Exploring a minibinder's interface with a sulfur carrier protein

The target is the molybdopterin synthase sulfur carrier subunit from the SAR202 cluster.

Target sequence: MPDSYVITITVKLFAIYRERVGVGQIILQLPLSSTVGDVLAELNGKHPELTPLIDHTFVALNQEYVTSSDKVEDGDEIAIIPPVSGG

Starting binder: SVALLISYLGQRAAVARDLAPDSSGPIVALIEQTRKELREGKGVTAEEAIRRVRKEARNYDRFFAQTMNLLLDNAARLLQ

Predicted starting complex, target first:
Amino acid sequence: MPDSYVITITVKLFAIYRERVGVGQIILQLPLSSTVGDVLAELNGKHPELTPLIDHTFVALNQEYVTSSDKVEDGDEIAIIPPVSGG
Amino acid sequence: SVALLISYLGQRAAVARDLAPDSSGPIVALIEQTRKELREGKGVTAEEAIRRVRKEARNYDRFFAQTMNLLLDNAARLLQ
């Protein structure tokens, strides 16, 4: 029996991320059981102009700061916040 | 350095504007005034600049305040 195996994630972009991509949010579709890290990899693949900033980004999942190993679910909202960096 | 602090504060104003475009006016104004004082050599320390913004951020919702504190903690480390 086929199962639904993609989830839809909203990624909110701020400051330099928003400027480089040109929009304040992006909709991504990923497989079931994806992690925050998988979302960031998908985002980086579509928008390589975010490298290397995205490698050290702060990430909030539904307004709670999390790590890349945390799981995401359908309808989740990810906010990526650029770190303040001299390099 | 003072130039780095001025730049870092500007980046926080940009984040604040994007997080709360309708309500961030007061904290953005505070950041811009602090940057002006730094440029004018008014003796504002990095510690005082950060303290001002952290205090003002407490007037905002929890996620906004957490975000500002996270960014201010990061800046404090980079300036030491």

Every structure and effect on binding described here is computed, not measured.

Binder N74, in helix 4, touches target F58 and hydrogen-bonds to the backbone of target V84, a residue that binder L78 also touches. How does N74Q + L78K fare compared with the starting design?

Prediction: It fares better and becomes the template, the design that subsequent mutants build on. Q74 keeps those contacts and adds packing on target P83 and V84, perhaps through its longer reach, while K78 stays against V84. Binder L4, Q11 and T67 gain packing on target G87, V84 and Y65, respectively. Either substitution could be responsible.

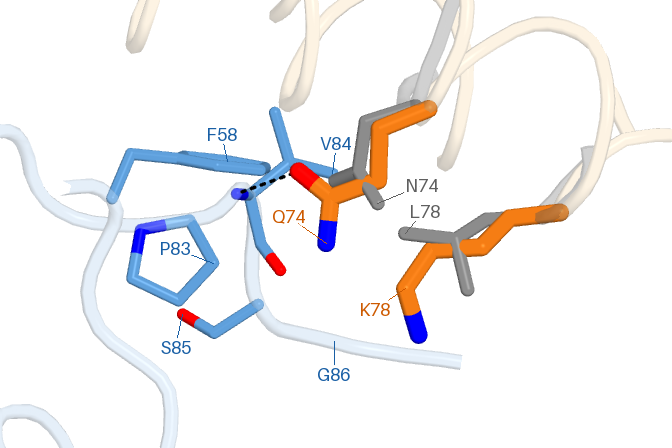
N74Q + L78K near target F58 and P83 to G86, with old side chains gray, new ones orange and target residues blue. Each close-up shows one of several predicted models, with close polar atoms joined by dashes; the discussion ignores those that don't recur across predictions.

Binder T34, in helix 2, has no lasting target contact; in helix 4, Q66 touches target Y65, and Q74 target F58, P83 and V84. Is T34I + Q66R + Q74N deleterious to binding?

Prediction: Yes, it is deleterious. Neither I34 nor R66 steadily engages the target, and N74 retains only target F58. The lost packing and hydrogen bond may explain the decline.

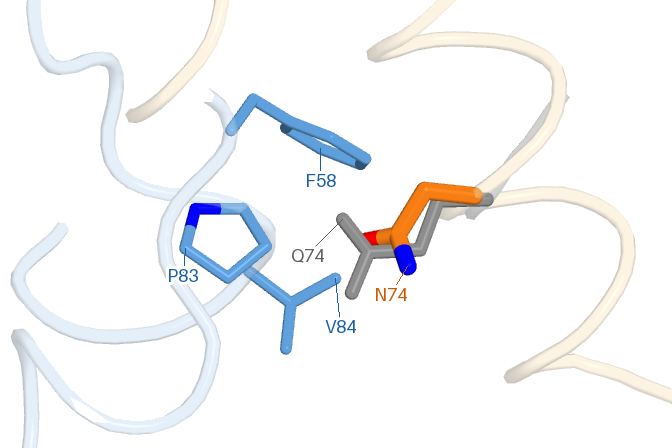
Q74N beside target F58, P83 and V84.

In helix 4, binder Q66 rests on target Y65, and L71 on target F58 and I81. Does Q66T + L71F improve binding?

Prediction: No, it binds far worse, with no reliable placement on the target. Phenylalanine may be too bulky for the leucine's space, or threonine may weaken the helix.

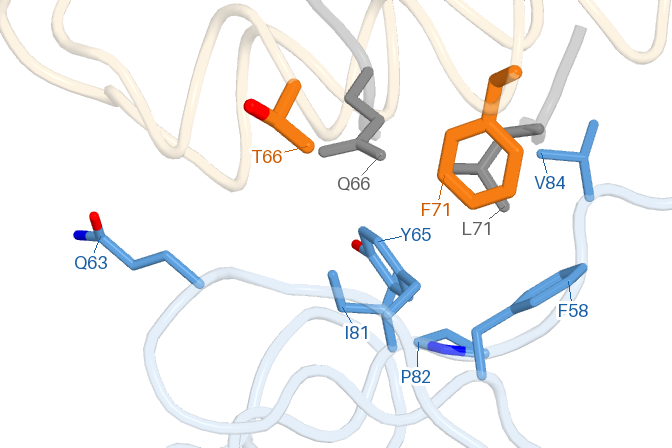
Q66T + L71F near target F58, Y65 and I81.

Binder D18, in helix 1, touches target F14, hydrogen-bonds to target A15's backbone and forms a salt bridge with target R18. Binder F63, in helix 4, covers target A60, Q63 and Y65, while Q74 meets target F58, P83 and V84. How does D18N + F63P + Q74R compare with the template?

Prediction: It fares far worse, and its bound position is uncertain. Losing a negative charge and an aromatic ring while putting proline into a helix could all contribute.

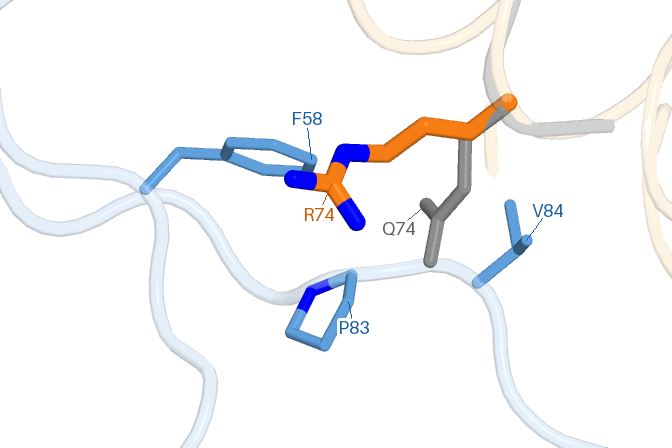
Q74R overlaid on the template's pose, near target F58, P83 and V84.

Binder V2, in helix 1, has no steady target partner; Q74 touches target F58, P83 and V84, and K78 shares that valine. Does V2T + Q74N + K78L harm binding?

Prediction: Yes, it does. T2 remains unengaged and the restored residues resume their starting contacts, while binder L4 and Q11 lose contacts with the target's C-terminal tail. This suggests that positions 74 and 78 together influence how helix 1 sits.

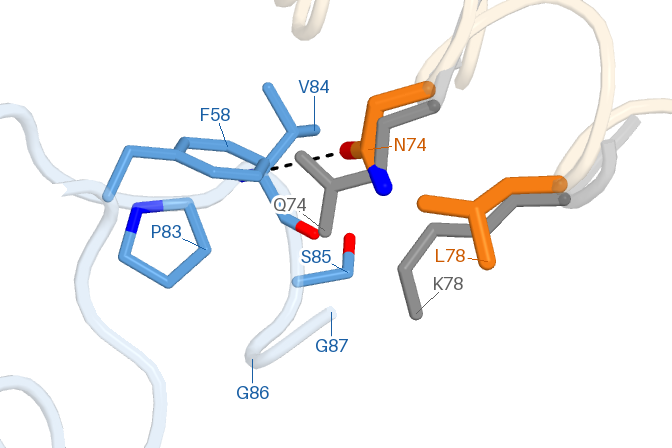
Q74N + K78L beside target F58 and P83 to G87.

Binder F63 lies over target A60, Q63 and Y65, and Q74 against target F58, P83 and V84; neighboring A75 grazes that valine. Does F63N + Q74N + A75I strengthen binding?

Prediction: No, binding falls sharply, and no convincing complex emerges. Small, polar asparagine probably cannot replace the ring, and isoleucine may crowd the target's tail.

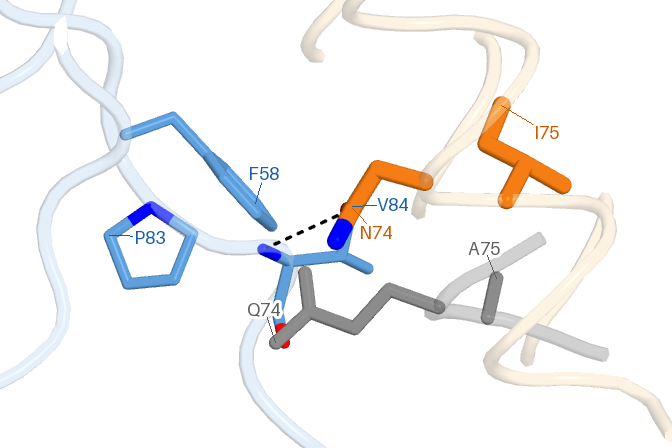
Q74N + A75I near target F58, P83 and V84.

In helix 1, binder Y8 touches target V84 and hydrogen-bonds to target G86's backbone, while D18 engages target F14, A15 and R18. How does Y8T + D18Y fare against the template?

Prediction: It fares far worse, without a dependable binding position. Threonine likely lacks the reach for the tail's backbone, and tyrosine cannot supply the salt bridge.

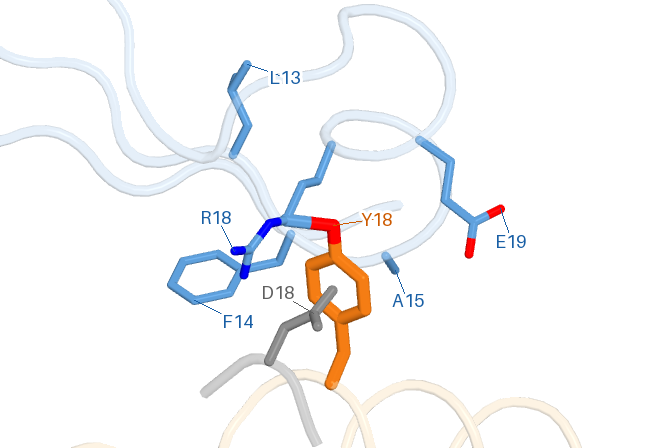
D18Y among target F14, A15 and R18.

Binder R12, in helix 1, only brushes target V84; L70, in helix 4, sits against target F58 and Y65. Is R12N + L70P deleterious?

Prediction: Yes, severely, and the bound arrangement is unresolved. Proline lacks the backbone hydrogen that a helix needs, making it the likelier culprit, though R12N may contribute.

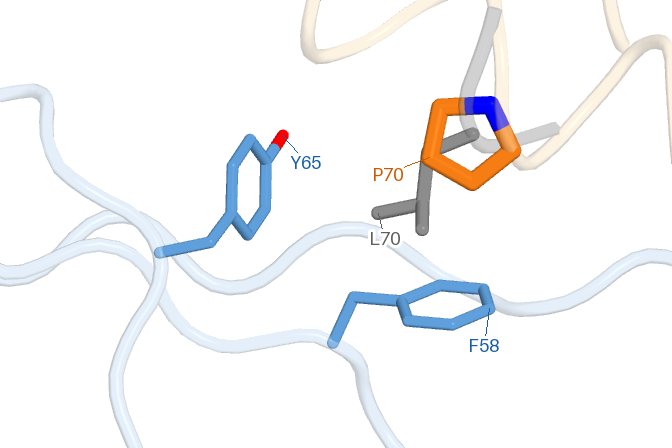
L70P overlaid on the template's pose, beside target F58 and Y65.

Binder Q66 and L70 share target Y65, L70 and Q74 share target F58, and Q74 also reaches target P83 and V84. Does Q66E + L70I + Q74N bind better?

Prediction: No, it binds worse. E66 and I70 keep their partners, but N74 loses target P83, and binder L4 and Q11 lose packing on the tail. A looser hold there may be the cost.

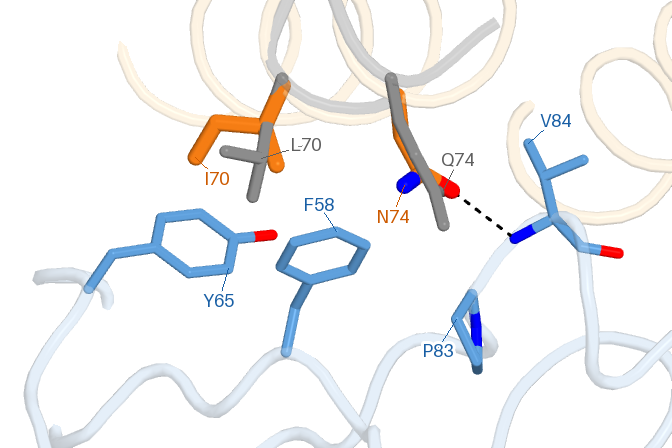
L70I + Q74N near target F58, Y65, P83 and V84.

Binder Y8 holds target V84 and G86, and A75 skims that valine. Binder T67, in helix 4, hydrogen-bonds to target Y65 and packs against both it and target I81. How does Y8Q + T67I + A75L fare?

Prediction: It fares far worse than the template and cannot be placed with confidence. Plausible causes include losing the tyrosine ring, losing threonine's hydroxyl and crowding by leucine.

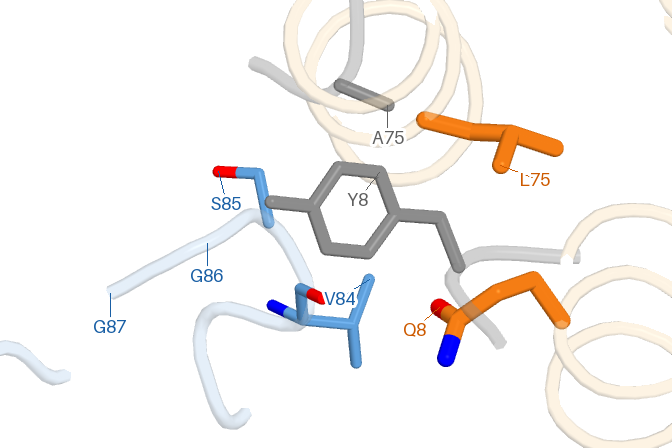
Y8Q + A75L along target V84 to G87.

Binder L4, in helix 1, touches target G87; Y8 meets target V84 and G86, and L70 target F58 and Y65. Is L4I + Y8W + L70M harmful to binding?

Prediction: Yes, it is harmful. The packing partners persist, while W8 hydrogen-bonds to the backbone of target S85 instead of G86. These similar contacts offer no clear explanation.

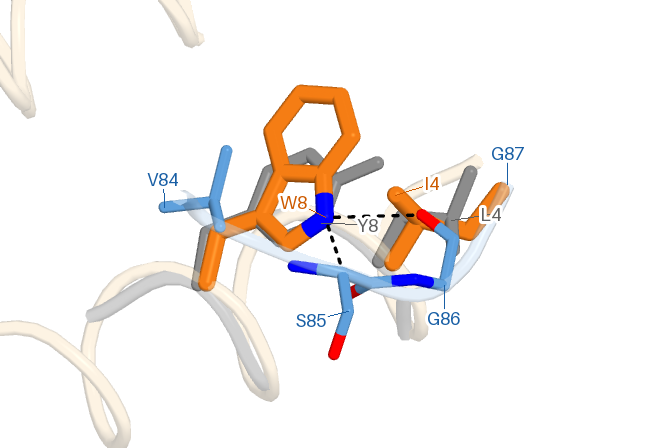
L4I + Y8W along target V84 to G87.

Binder Q11, in helix 1, touches target V84 and hydrogen-bonds to target S85's backbone; L70 leans on target F58 and Y65. Does Q11S + L70I improve binding?

Prediction: No, binding weakens. I70 keeps both aromatic partners, but S11 hardly reaches target V84 and lacks the hydrogen bond. Serine may be too short, although isoleucine's shape could also matter.

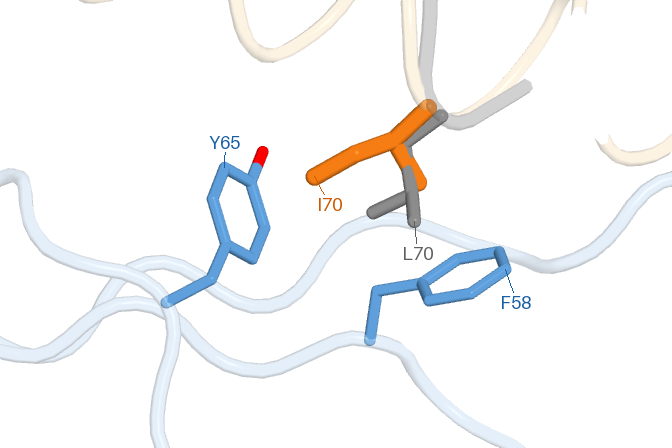
L70I beside target F58 and Y65.

Binder L4 meets target G87, while D18 contacts target F14, A15 and R18. How does L4V + D18E compare with the template?

Prediction: It fares worse. V4 scarcely reaches target G87, and binder Q11 loses its hydrogen bond. E18 keeps its partners but touches target R18 without a salt bridge, suggesting that side-chain length matters alongside charge.

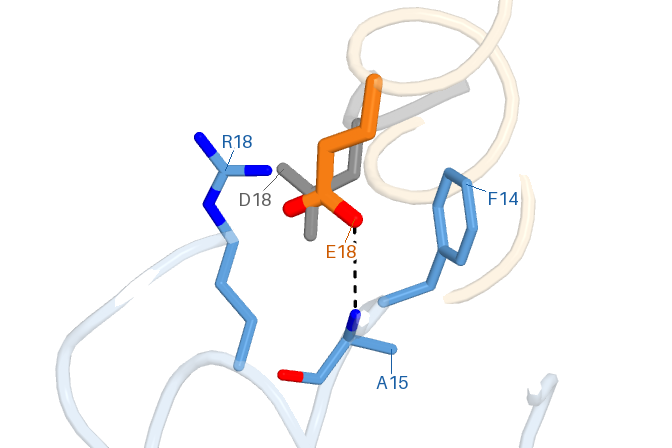
D18E beside target F14, A15 and R18.

Binder A14, in helix 1, lightly touches target A15, and F63 covers target A60, Q63 and Y65. Is A14Y + F63T deleterious?

Prediction: Yes, strongly, leaving no trustworthy model of the complex. Tyrosine may overfill alanine's space, while threonine probably leaves the phenylalanine's patch uncovered.

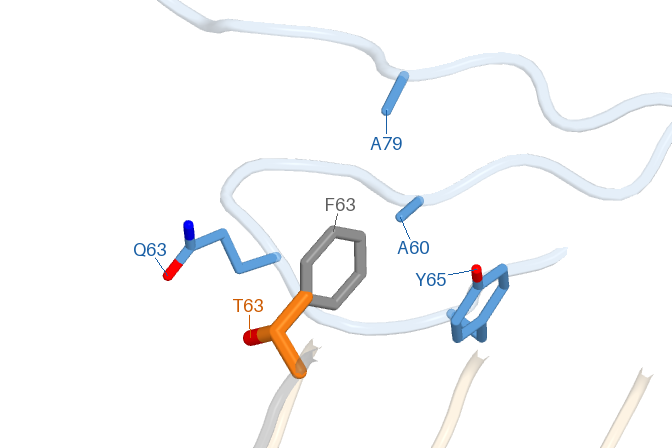
F63T overlaid on the template's pose, near target A60, Q63, Y65 and A79.

Binder R12 grazes target V84, Q66 touches target Y65, and Q74 meets target F58, P83 and V84. Does R12I + Q66R + Q74N make binding stronger?

Prediction: Yes, much stronger, and this mutant becomes the template. I12 packs against target V84, and binder Q11 gains packing on target S85. N74 keeps target F58, P83 and the backbone hydrogen bond. R66 only brushes target Y65, on which binder T67 no longer packs. Since Q66R + Q74N fared worse alongside T34I, the nonpolar contact from I12 is the likeliest benefit, though R12I is never tested alone.

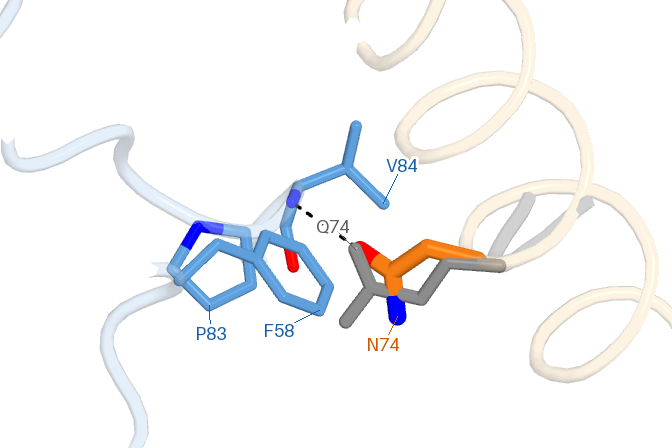
Q74N near target F58, P83 and V84.

Binder L4 touches target G87, F63 covers target A60, Q63 and Y65, and L71 meets target F58 and I81. How does L4Q + F63M + L71F fare against this template?

Prediction: It fares far worse, and the binder shifts. Q4 moves to target S85 and G86, M63 retains only target Q63, and F71 meets target F14, I81 and P82. Binder Y8's hydrogen bond switches from target G86 to P82. Reshaping the hydrophobic face may force a poorer fit.

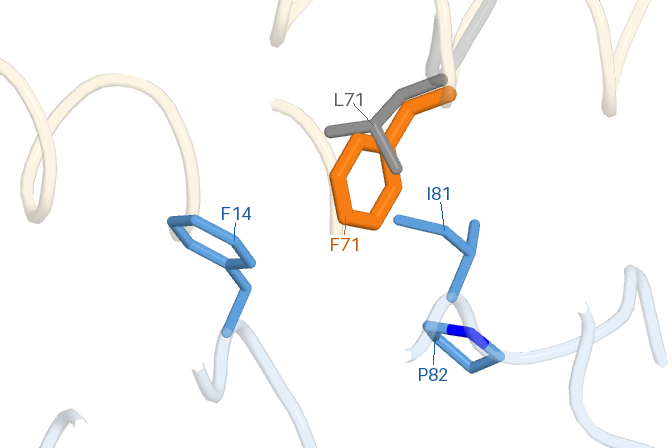
L71F near target F14, I81 and P82, with the template overlaid on the mutant's pose.

The best design overall carries R12I + Q66R + L78K, with position 74 back to asparagine, and is predicted to bind far better than the start.

Final binder: SVALLISYLGQIAAVARDLAPDSSGPIVALIEQTRKELREGKGVTAEEAIRRVRKEARNYDRFFARTMNLLLDNAARKLQ

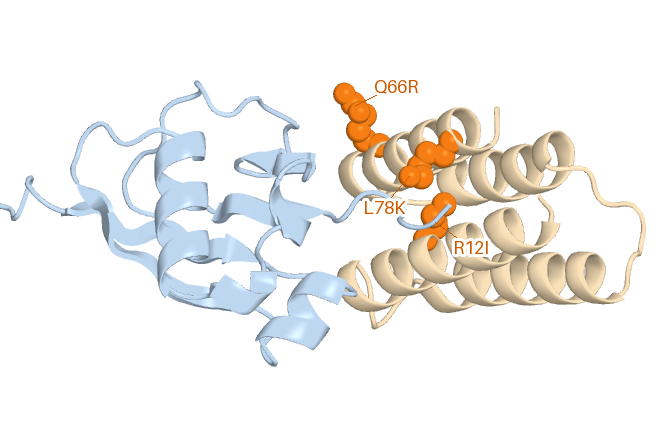
The final complex, with the target pale blue, the binder pale orange and side chains differing from the start as orange spheres.

The predictions favor a binder that holds the target's tail through packing and backbone hydrogen bonds. Binder Y8, Q11 and N74 bond to target G86, S85 and V84, respectively, while I12 and K78 pack against that valine and L4 reaches target G87. Glutamine can also supply the bond from position 74. Farther along helix 1, binder V15 covers target I81 and P82, L19 meets target F14, and the short, acidic D18 pairs with target R18.

On helix 4, the predictions favor aromatic F63, hydroxyl-bearing T67 and leucines at 70 and 71 over the target's F58, A60, Y65 and I81 surface. Because substitutions always come in groups, the cautions are inferences: avoid helical prolines, replacing F63 or D18, shortening Y8 or Q11, and adding bulk at binder positions 14, 71 and 75.